Designing a minibinder against a DUF892 family protein

The surface this binder covers is formed by helices from two distant stretches of a Saccharopolyspora DUF892 family protein, and it mixes charged, polar and nonpolar side chains. The binder is a 63-residue helical miniprotein.

Target sequence: MTFTRTMRRLHRTEAAFALSLEQLAERHRAEAEVHHVAKDLAPWSRRHLHDLSSDARQHGLRLARRPGLTAKARVHLARLAADASDRRLPESLKLVADLRRAYLHATEVNLCWEMVGQRAQAIEDAALVDTAAVTRTEVVRQRQWLDSMIKTLTPQALAS

Starting binder: MPDSPMSEESHRAFYRFLQALRARYRATGKPLSPDQKEQIAERADFYPDDPEVQELAEEVLRQ

Here is the predicted structure of the unmutated complex.
Amino acid sequence: MTFTRTMRRLHRTEAAFALSLEQLAERHRAEAEVHHVAKDLAPWSRRHLHDLSSDARQHGLRLARRPGLTAKARVHLARLAADASDRRLPESLKLVADLRRAYLHATEVNLCWEMVGQRAQAIEDAALVDTAAVTRTEVVRQRQWLDSMIKTLTPQALAS
Amino acid sequence: MPDSPMSEESHRAFYRFLQALRARYRATGKPLSPDQKEQIAERADFYPDDPEVQELAEEVLRQ
Repeated sequence: MTFTRTMRRLHRTEAAFALSLEQLAERHRAEAEVHHVAKDLAPWSRRHLHDLSSDARQHGLRLARRPGLTAKARVHLARLAADASDRRLPESLKLVADLRRAYLHATEVNLCWEMVGQRAQAIEDAALVDTAAVTRTEVVRQRQWLDSMIKTLTPQALAS
Repeated sequence: MPDSPMSEESHRAFYRFLQALRARYRATGKPLSPDQKEQIAERADFYPDDPEVQELAEEVLRQ
């Protein structure tokens, strides 16, 4: 039961993260690095969903290989709330706020994979231990980039 | 578990950013802060096999 809940949470958070990276890329096309890197990183999260769906099947749990309609609706509603919250911010700070939201998704994903990896060790599922470790490496890299962009773009003079 | 290499567009976007930093230094003489250098080094790690990015990043980091 706890393992099943953790895997469902992980699936939900990876889906939200993938969709939020895609939103980040499309909403900030004028920031070339943000647009292109987020486009490059979103497929990593989609691949994580595909891998999780495969691992979950071995535990009798059906998880979609791609973000479903429920995940898309949640992200859409979260986008509306974010836009309302940020409506008075200048564009540069709207970008930073979007990066922060993506960073928080990456953090949740990282923690969920850690929990899945710990459970996989306890039940001696070596394949899932390996998947969790490799996948977390990619999530850490995604989060590191988001952190670096926040540090670069938060109200400091940019090189021009 | 092949890595997910960055697109050519991502390579170019970061390279242009580095070019802008170099131009700013040439114009102002103001060095990057340690925090700025750390961020640049972290981002450059996404392009380990791009010698143009690595060379320019190293140049910028010496400013």

Every structure and outcome here is a computed prediction, not an experimental measurement. Each variant is compared with the parent, the best design up to that point, and all swaps are in the binder.

Q: What happens with A13M in the first helix and R43H in the second?

A: The pair is predicted to weaken binding greatly. In the parent, Ala13 rests against the target's Ala32 and Glu33, while Arg43 forms a salt bridge with Glu33, lies along Ser148 and Met149, and hydrogen-bonds to Thr152. The variant has no reliable placement. Methionine may crowd a tight spot, and histidine lacks arginine's reach and dependable charge, but either could be responsible.

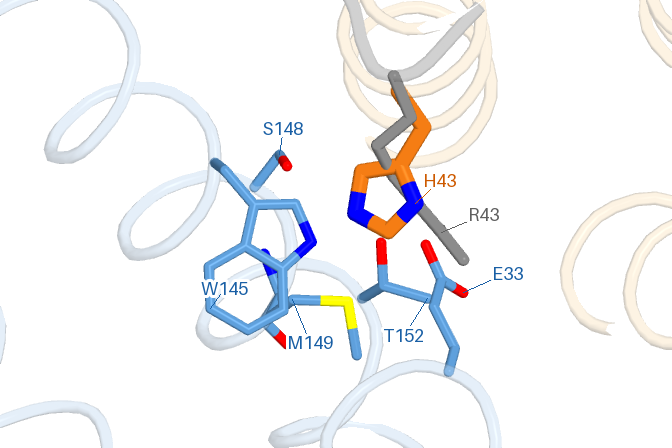
R43H near the target's Glu33, Ser148, Met149 and Thr152, with the old side chain gray, the new one orange and target residues blue. These views use one predicted model apiece and draw its polar contacts as dashes; a bond that most other predictions lack is treated as absent in the text.

Q: How do E9M and A13N, both in the first helix, fare?

A: Predicted binding is much weaker. The parent's Glu9 leans on the target's His36, but the variant cannot be positioned with confidence. Ala13 has again been enlarged, which hints at limited room beside the target's Ala32 and Glu33, though a second swap again clouds the inference.

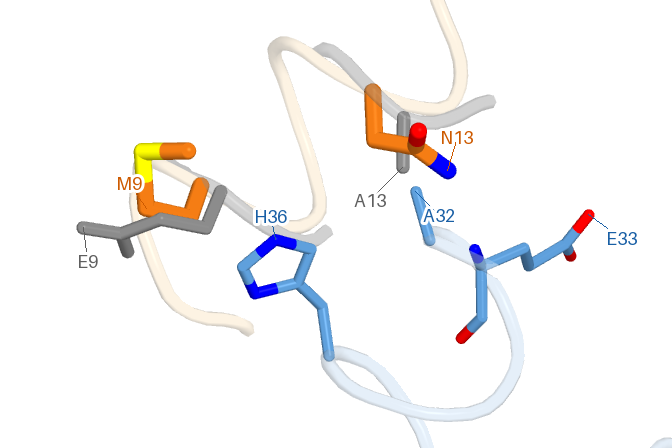
A13N and E9M beside the target's Ala32, Glu33 and His36.

Q: What does E42I do in the second helix?

A: It is predicted to strengthen binding, and the variant becomes the parent. Glu42 lay against the target's Gln144 and hydrogen-bonded to Ser148, but sat close to the similarly charged Asp147. Isoleucine keeps the Gln144 contact, and the binder's Gln39 trades its hydrogen bond to Thr152 for bonds to Ser148. Relieving repulsion while keeping a nonpolar surface against Gln144 probably explains the gain.

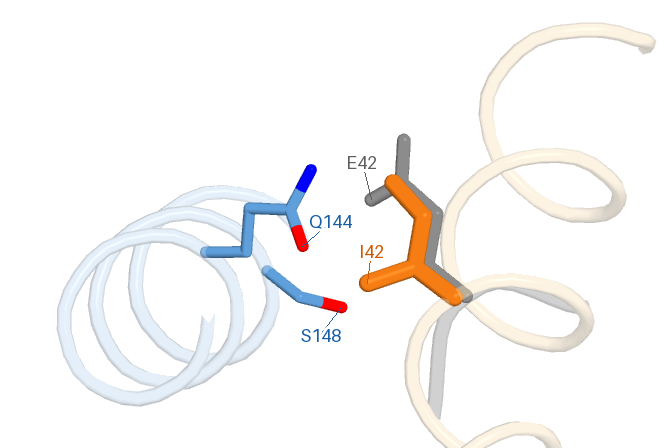
E42I with the target's Gln144 and Ser148.

Q: What about Q39H, a turn earlier in that helix?

A: This swap is predicted to weaken binding sharply. Gln39 bonds to the target's Ser148 through both backbone and side chain, and touches Lys151. Histidine bonds to Glu33 and Ser148 and lies against Met149 and Thr152. Meanwhile, the binder's Ser10 loses its bonds to the backbone of the target's His36 and Val37, and Ala13 leaves Ala32. The ring seems to make its contacts at the first helix's expense.

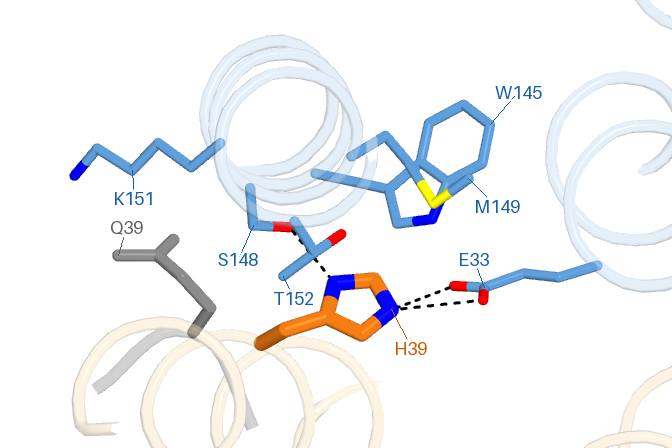
Q39H among the target's Glu33, Ser148, Met149, Lys151 and Thr152.

Q: What follows from P2D in the opening loop and S10G in the first helix?

A: Binding is predicted to weaken greatly, and no dependable bound arrangement emerges. The parent's Pro2 only grazes the target's Glu138 and Arg141, whereas Ser10 hydrogen-bonds to Asp40 and the backbone of His36 and Val37. Glycine removes the hydroxyl and tends to destabilize helices, making it the likelier cause, although Asp2 may contribute.

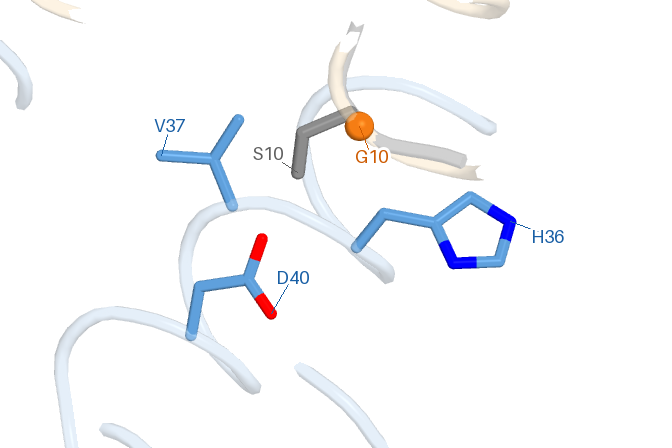
S10G opposite the target's His36, Val37 and Asp40.

Q: How does the second helix respond to R43P with D45G?

A: Together they are predicted to weaken binding severely, leaving the binder's position uncertain. Proline cannot reproduce Arg43's salt bridge to the target's Glu33, and the parent's Asp45 has a backbone hydrogen bond to Arg141. Both new residues favor helices poorly, so the fold itself may suffer.

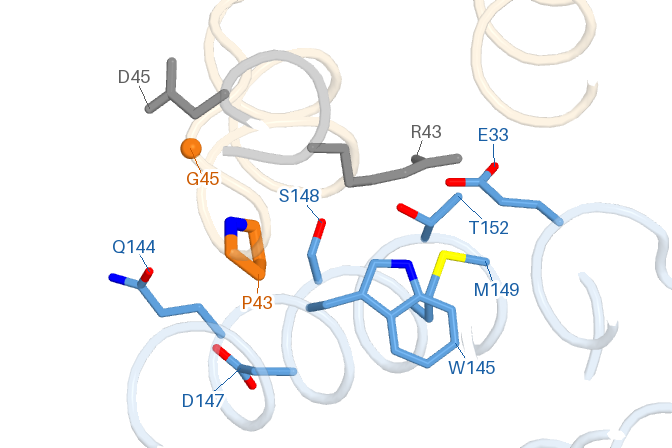
R43P and D45G, laid onto the parent's pose, near the target's Glu33, Gln144, Trp145, Ser148 and Thr152.

Q: What is the effect of M1Q at the chain's tip and D35R in the second helix?

A: Predicted binding is essentially unchanged, so the parent stays. Met1 touches the target's Glu138, while Gln1 just brushes Arg141. Asp35 hardly meets the target's Lys151, and Arg35 brings a like charge near it. These edge positions appear tolerant, perhaps because water surrounds them.

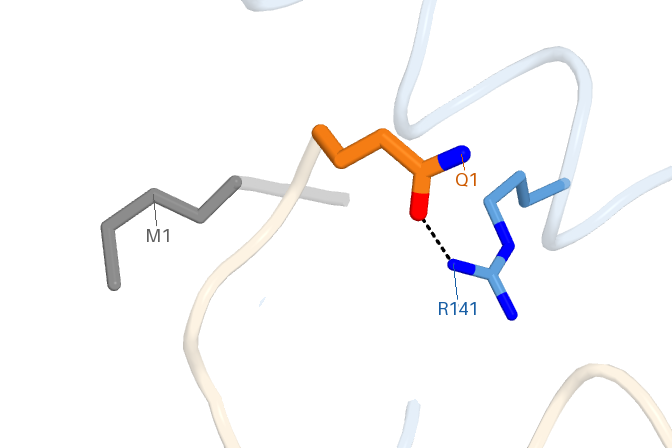
M1Q near the target's Arg141, with the old binder laid onto the new pose.

Q: What do F17H and Q39N do, one in each contacting helix?

A: They are predicted to weaken binding substantially. Phe17 rests on the target's Thr152, whereas His17 finds no lasting partner. Asn39 bonds to Glu33 and Ser148 but lacks glutamine's backbone bond and its contact with Lys151. The binder shifts, and its Ser4, Ser10 and Ala13 all lose contacts. The effects of the two swaps cannot be separated.

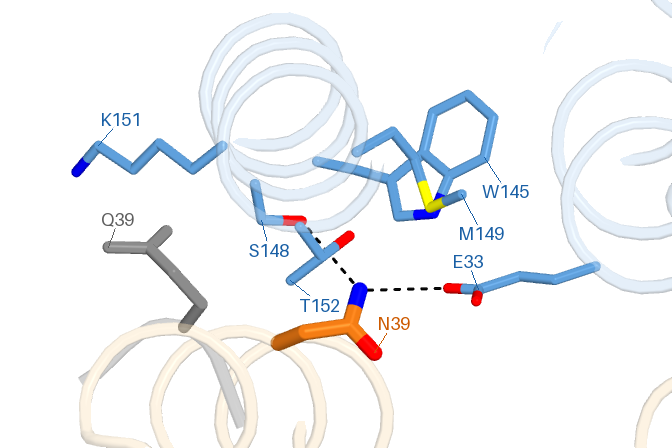
Q39N with the target's Glu33, Ser148, Lys151 and Thr152.

Q: What about S7N in the opening loop together with I42Q?

A: A large loss of binding is predicted. Asn7 retains serine's hydrogen bonds to the target's Asp40, but Gln42 only skims Gln144, and the binder's Gln39 loses its bonds to Ser148. Glutamine is uncharged, so position 42 may need nonpolar packing as well as freedom from repulsion, though Asn7 could share responsibility.

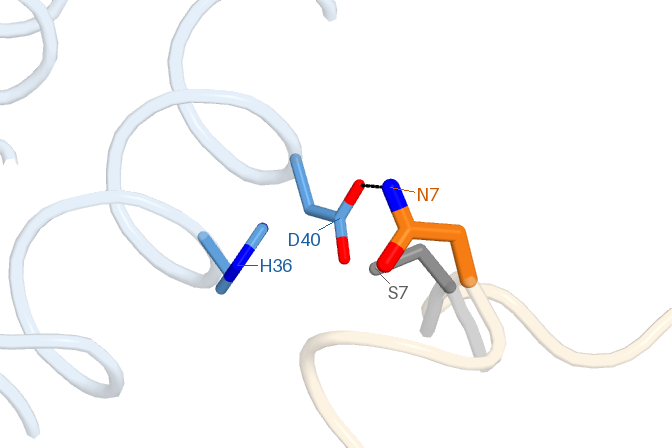
S7N beside the target's His36 and Asp40.

Q: How does Q39N fare when paired with E9S?

A: This combination is predicted to weaken binding greatly. Ser9 scarcely reaches the target's His36, and Asn39 again bonds to Glu33 and Ser148. The binder's Met6 leaves the target's Val37, and Ser10 loses its bonds to the target backbone. Every variant replacing Gln39 has disturbed Ser10, suggesting that glutamine helps both helices sit on the target together.

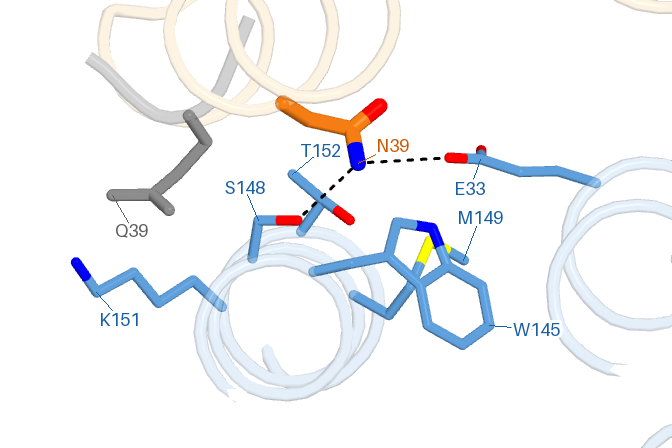
Q39N facing the target's Glu33, Ser148, Lys151 and Thr152.

Q: What comes of E9G with P48S, in the loop after the second helix?

A: The pair is predicted to strengthen binding, and both swaps pass into the parent. Gly9 gives up most of the contact with the target's His36, and residue 48 has no steady partner before or after. The binder's Asp45 gains a salt bridge to the target's Arg141, possibly because the nearby loop relaxes. Neither swap can be credited alone, but the Glu9 contact looks dispensable.

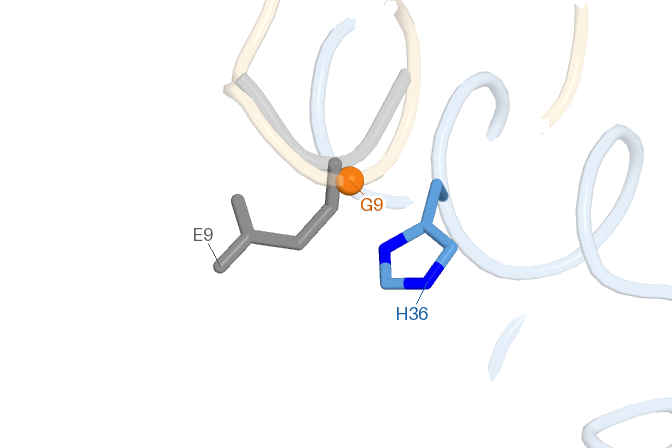
E9G next to the target's His36.

Q: What do D3G and S4G do to the opening loop?

A: They are predicted to strengthen binding, and this variant becomes the parent. Asp3 had no consistent contact, but Gly3's backbone hydrogen-bonds to the target's Trp44, Arg47 and Glu138. Gly4 largely gives up serine's contact with Trp44, while the binder's Pro2 settles onto Thr137 and Arg141, and Arg43 onto Trp145. Glycines allow close approach and unusual backbone angles, which probably lets the loop lie against the target.

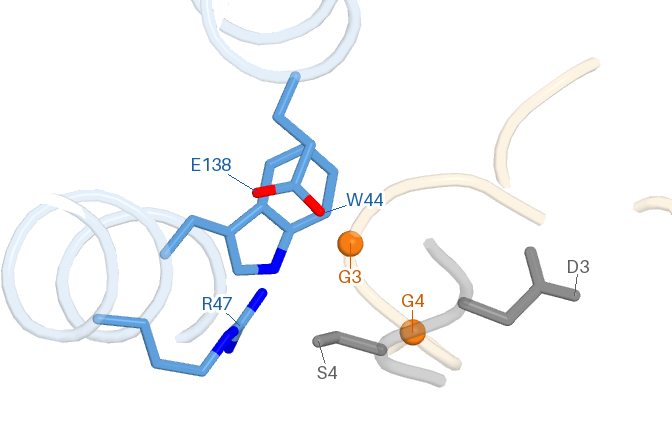
D3G and S4G near the target's Trp44, Arg47 and Glu138, with the old binder laid onto the new pose.

Q: Where do M1L and I42V lead?

A: Binding is predicted to stay about the same, and neither swap is kept. Leu1, like methionine, only grazes the target's Arg141. Val42 preserves the contact with Gln144, consistent with a branched nonpolar side chain suiting this spot.

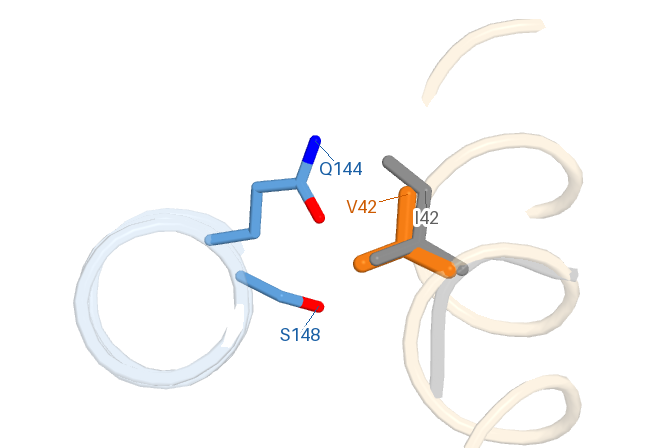
I42V with the target's Gln144 and Ser148.

Q: What happens with G3R in the loop and F14L in the first helix?

A: The variant is predicted to weaken binding. Arg3 loses glycine's backbone bonds to the target's Trp44, Arg47 and Glu138, and the binder's Pro2 lifts off Thr137 and Arg141. Residue 14 only brushes the target's Glu33 either way. A side chain at position 3 may obstruct the loop, although Leu14 could also matter.

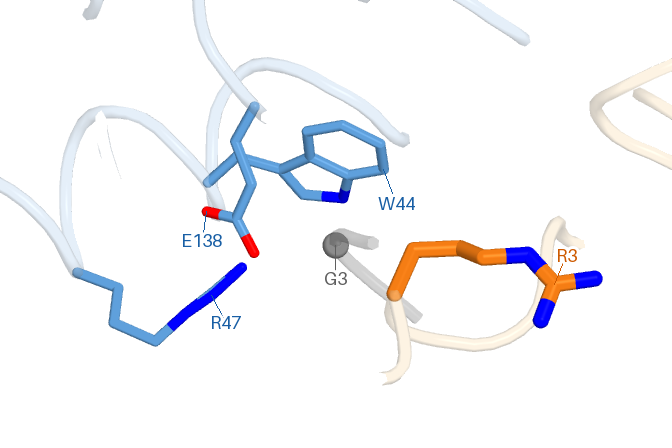
G3R beside the target's Trp44, Arg47 and Glu138.

Q: What about R24N in the first helix and E55A in the third?

A: They leave predicted binding roughly unchanged and are not adopted. Neither position holds a steady contact with the target in parent or variant, which fits the result.

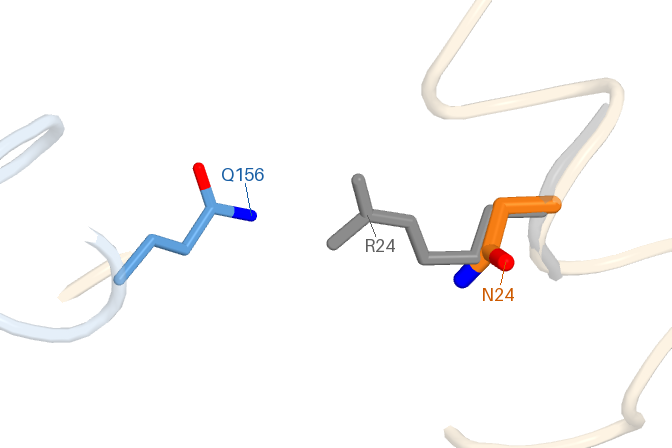
R24N with the target's Gln156.

Q: What does F46S do in the second helix?

A: It is predicted to weaken binding. Phe46 lies against the target's Arg141 and Trp145, whereas serine offers only a hydrogen bond to Arg141. The binder's Arg43 also leaves Trp145. A small polar group apparently cannot replace the ring's broad contact.

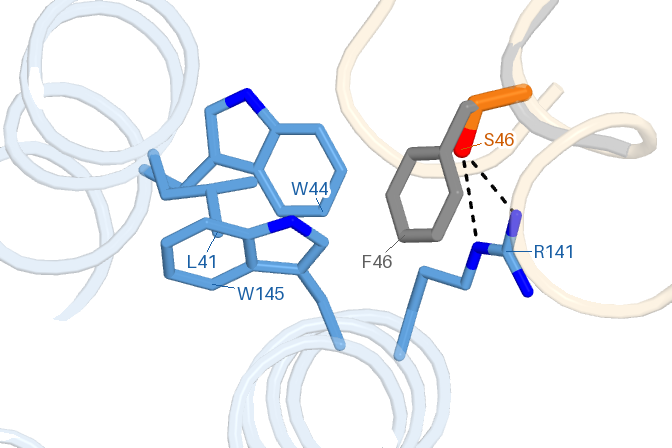
F46S among the target's Leu41, Trp44, Arg141 and Trp145.

Q: And F14K in the first helix?

A: Binding is predicted to weaken greatly. Both side chains merely graze the target's Glu33, so lysine gains no salt bridge, and the binder's Phe17 loses Thr152. Direct contacts do not explain so large an effect. Phe14 may support the binder's own fold.

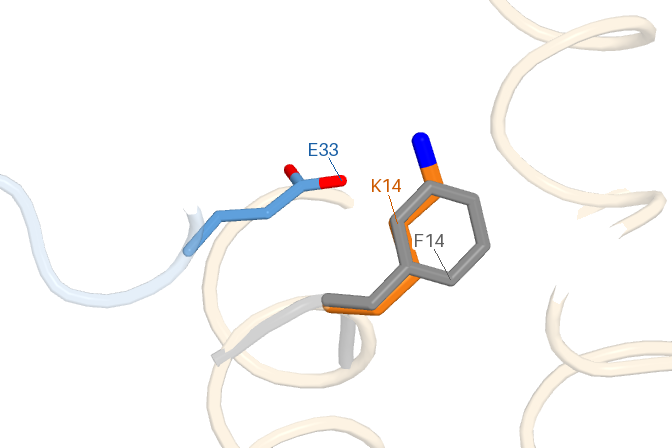
F14K near the target's Glu33.

The best design overall carries D3G, S4G, E9G, E42I and P48S. It has a confidently modelled interface and is predicted to bind much more strongly than the start.

Final binder: MPGGPMSEGSHRAFYRFLQALRARYRATGKPLSPDQKEQIAIRADFYSDDPEVQELAEEVLRQ

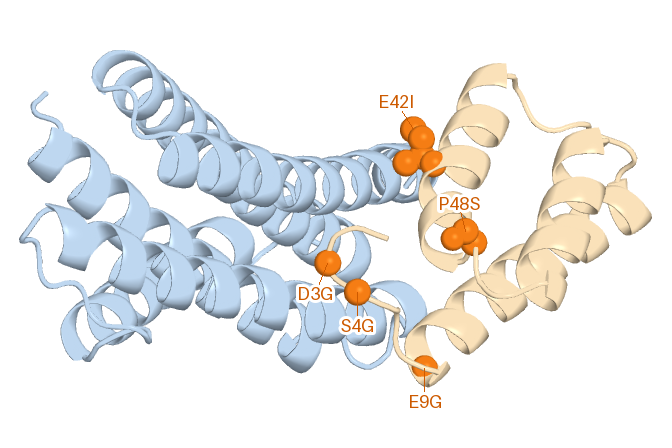
The final complex, with the target pale blue, the binder pale orange and side chains that differ from the start as orange spheres.

So what does this target want? Along the binder's opening loop, the predictions favor glycines at 3 and 4, with the backbone bonding to the target's Trp44, Arg47 and Glu138, Pro2 against Thr137 and Arg141, and Met6 against Val37. They favor serines at 7 and 10 for the target's Asp40, a small Ala13 against Ala32 and Glu33, and Phe17 on Thr152, although these were only changed in pairs.

In the second helix, they favor Gln39 at the target's Ser148, isoleucine or valine at 42 against Gln144, Arg43 reaching Glu33, Asp45 paired with Arg141, and an aromatic ring at 46 against Arg141 and Trp145. They argue against a negative charge near the target's Asp147, histidine or asparagine at 39, proline or glycine within the second helix, and replacing Phe14, however little of the target it touches.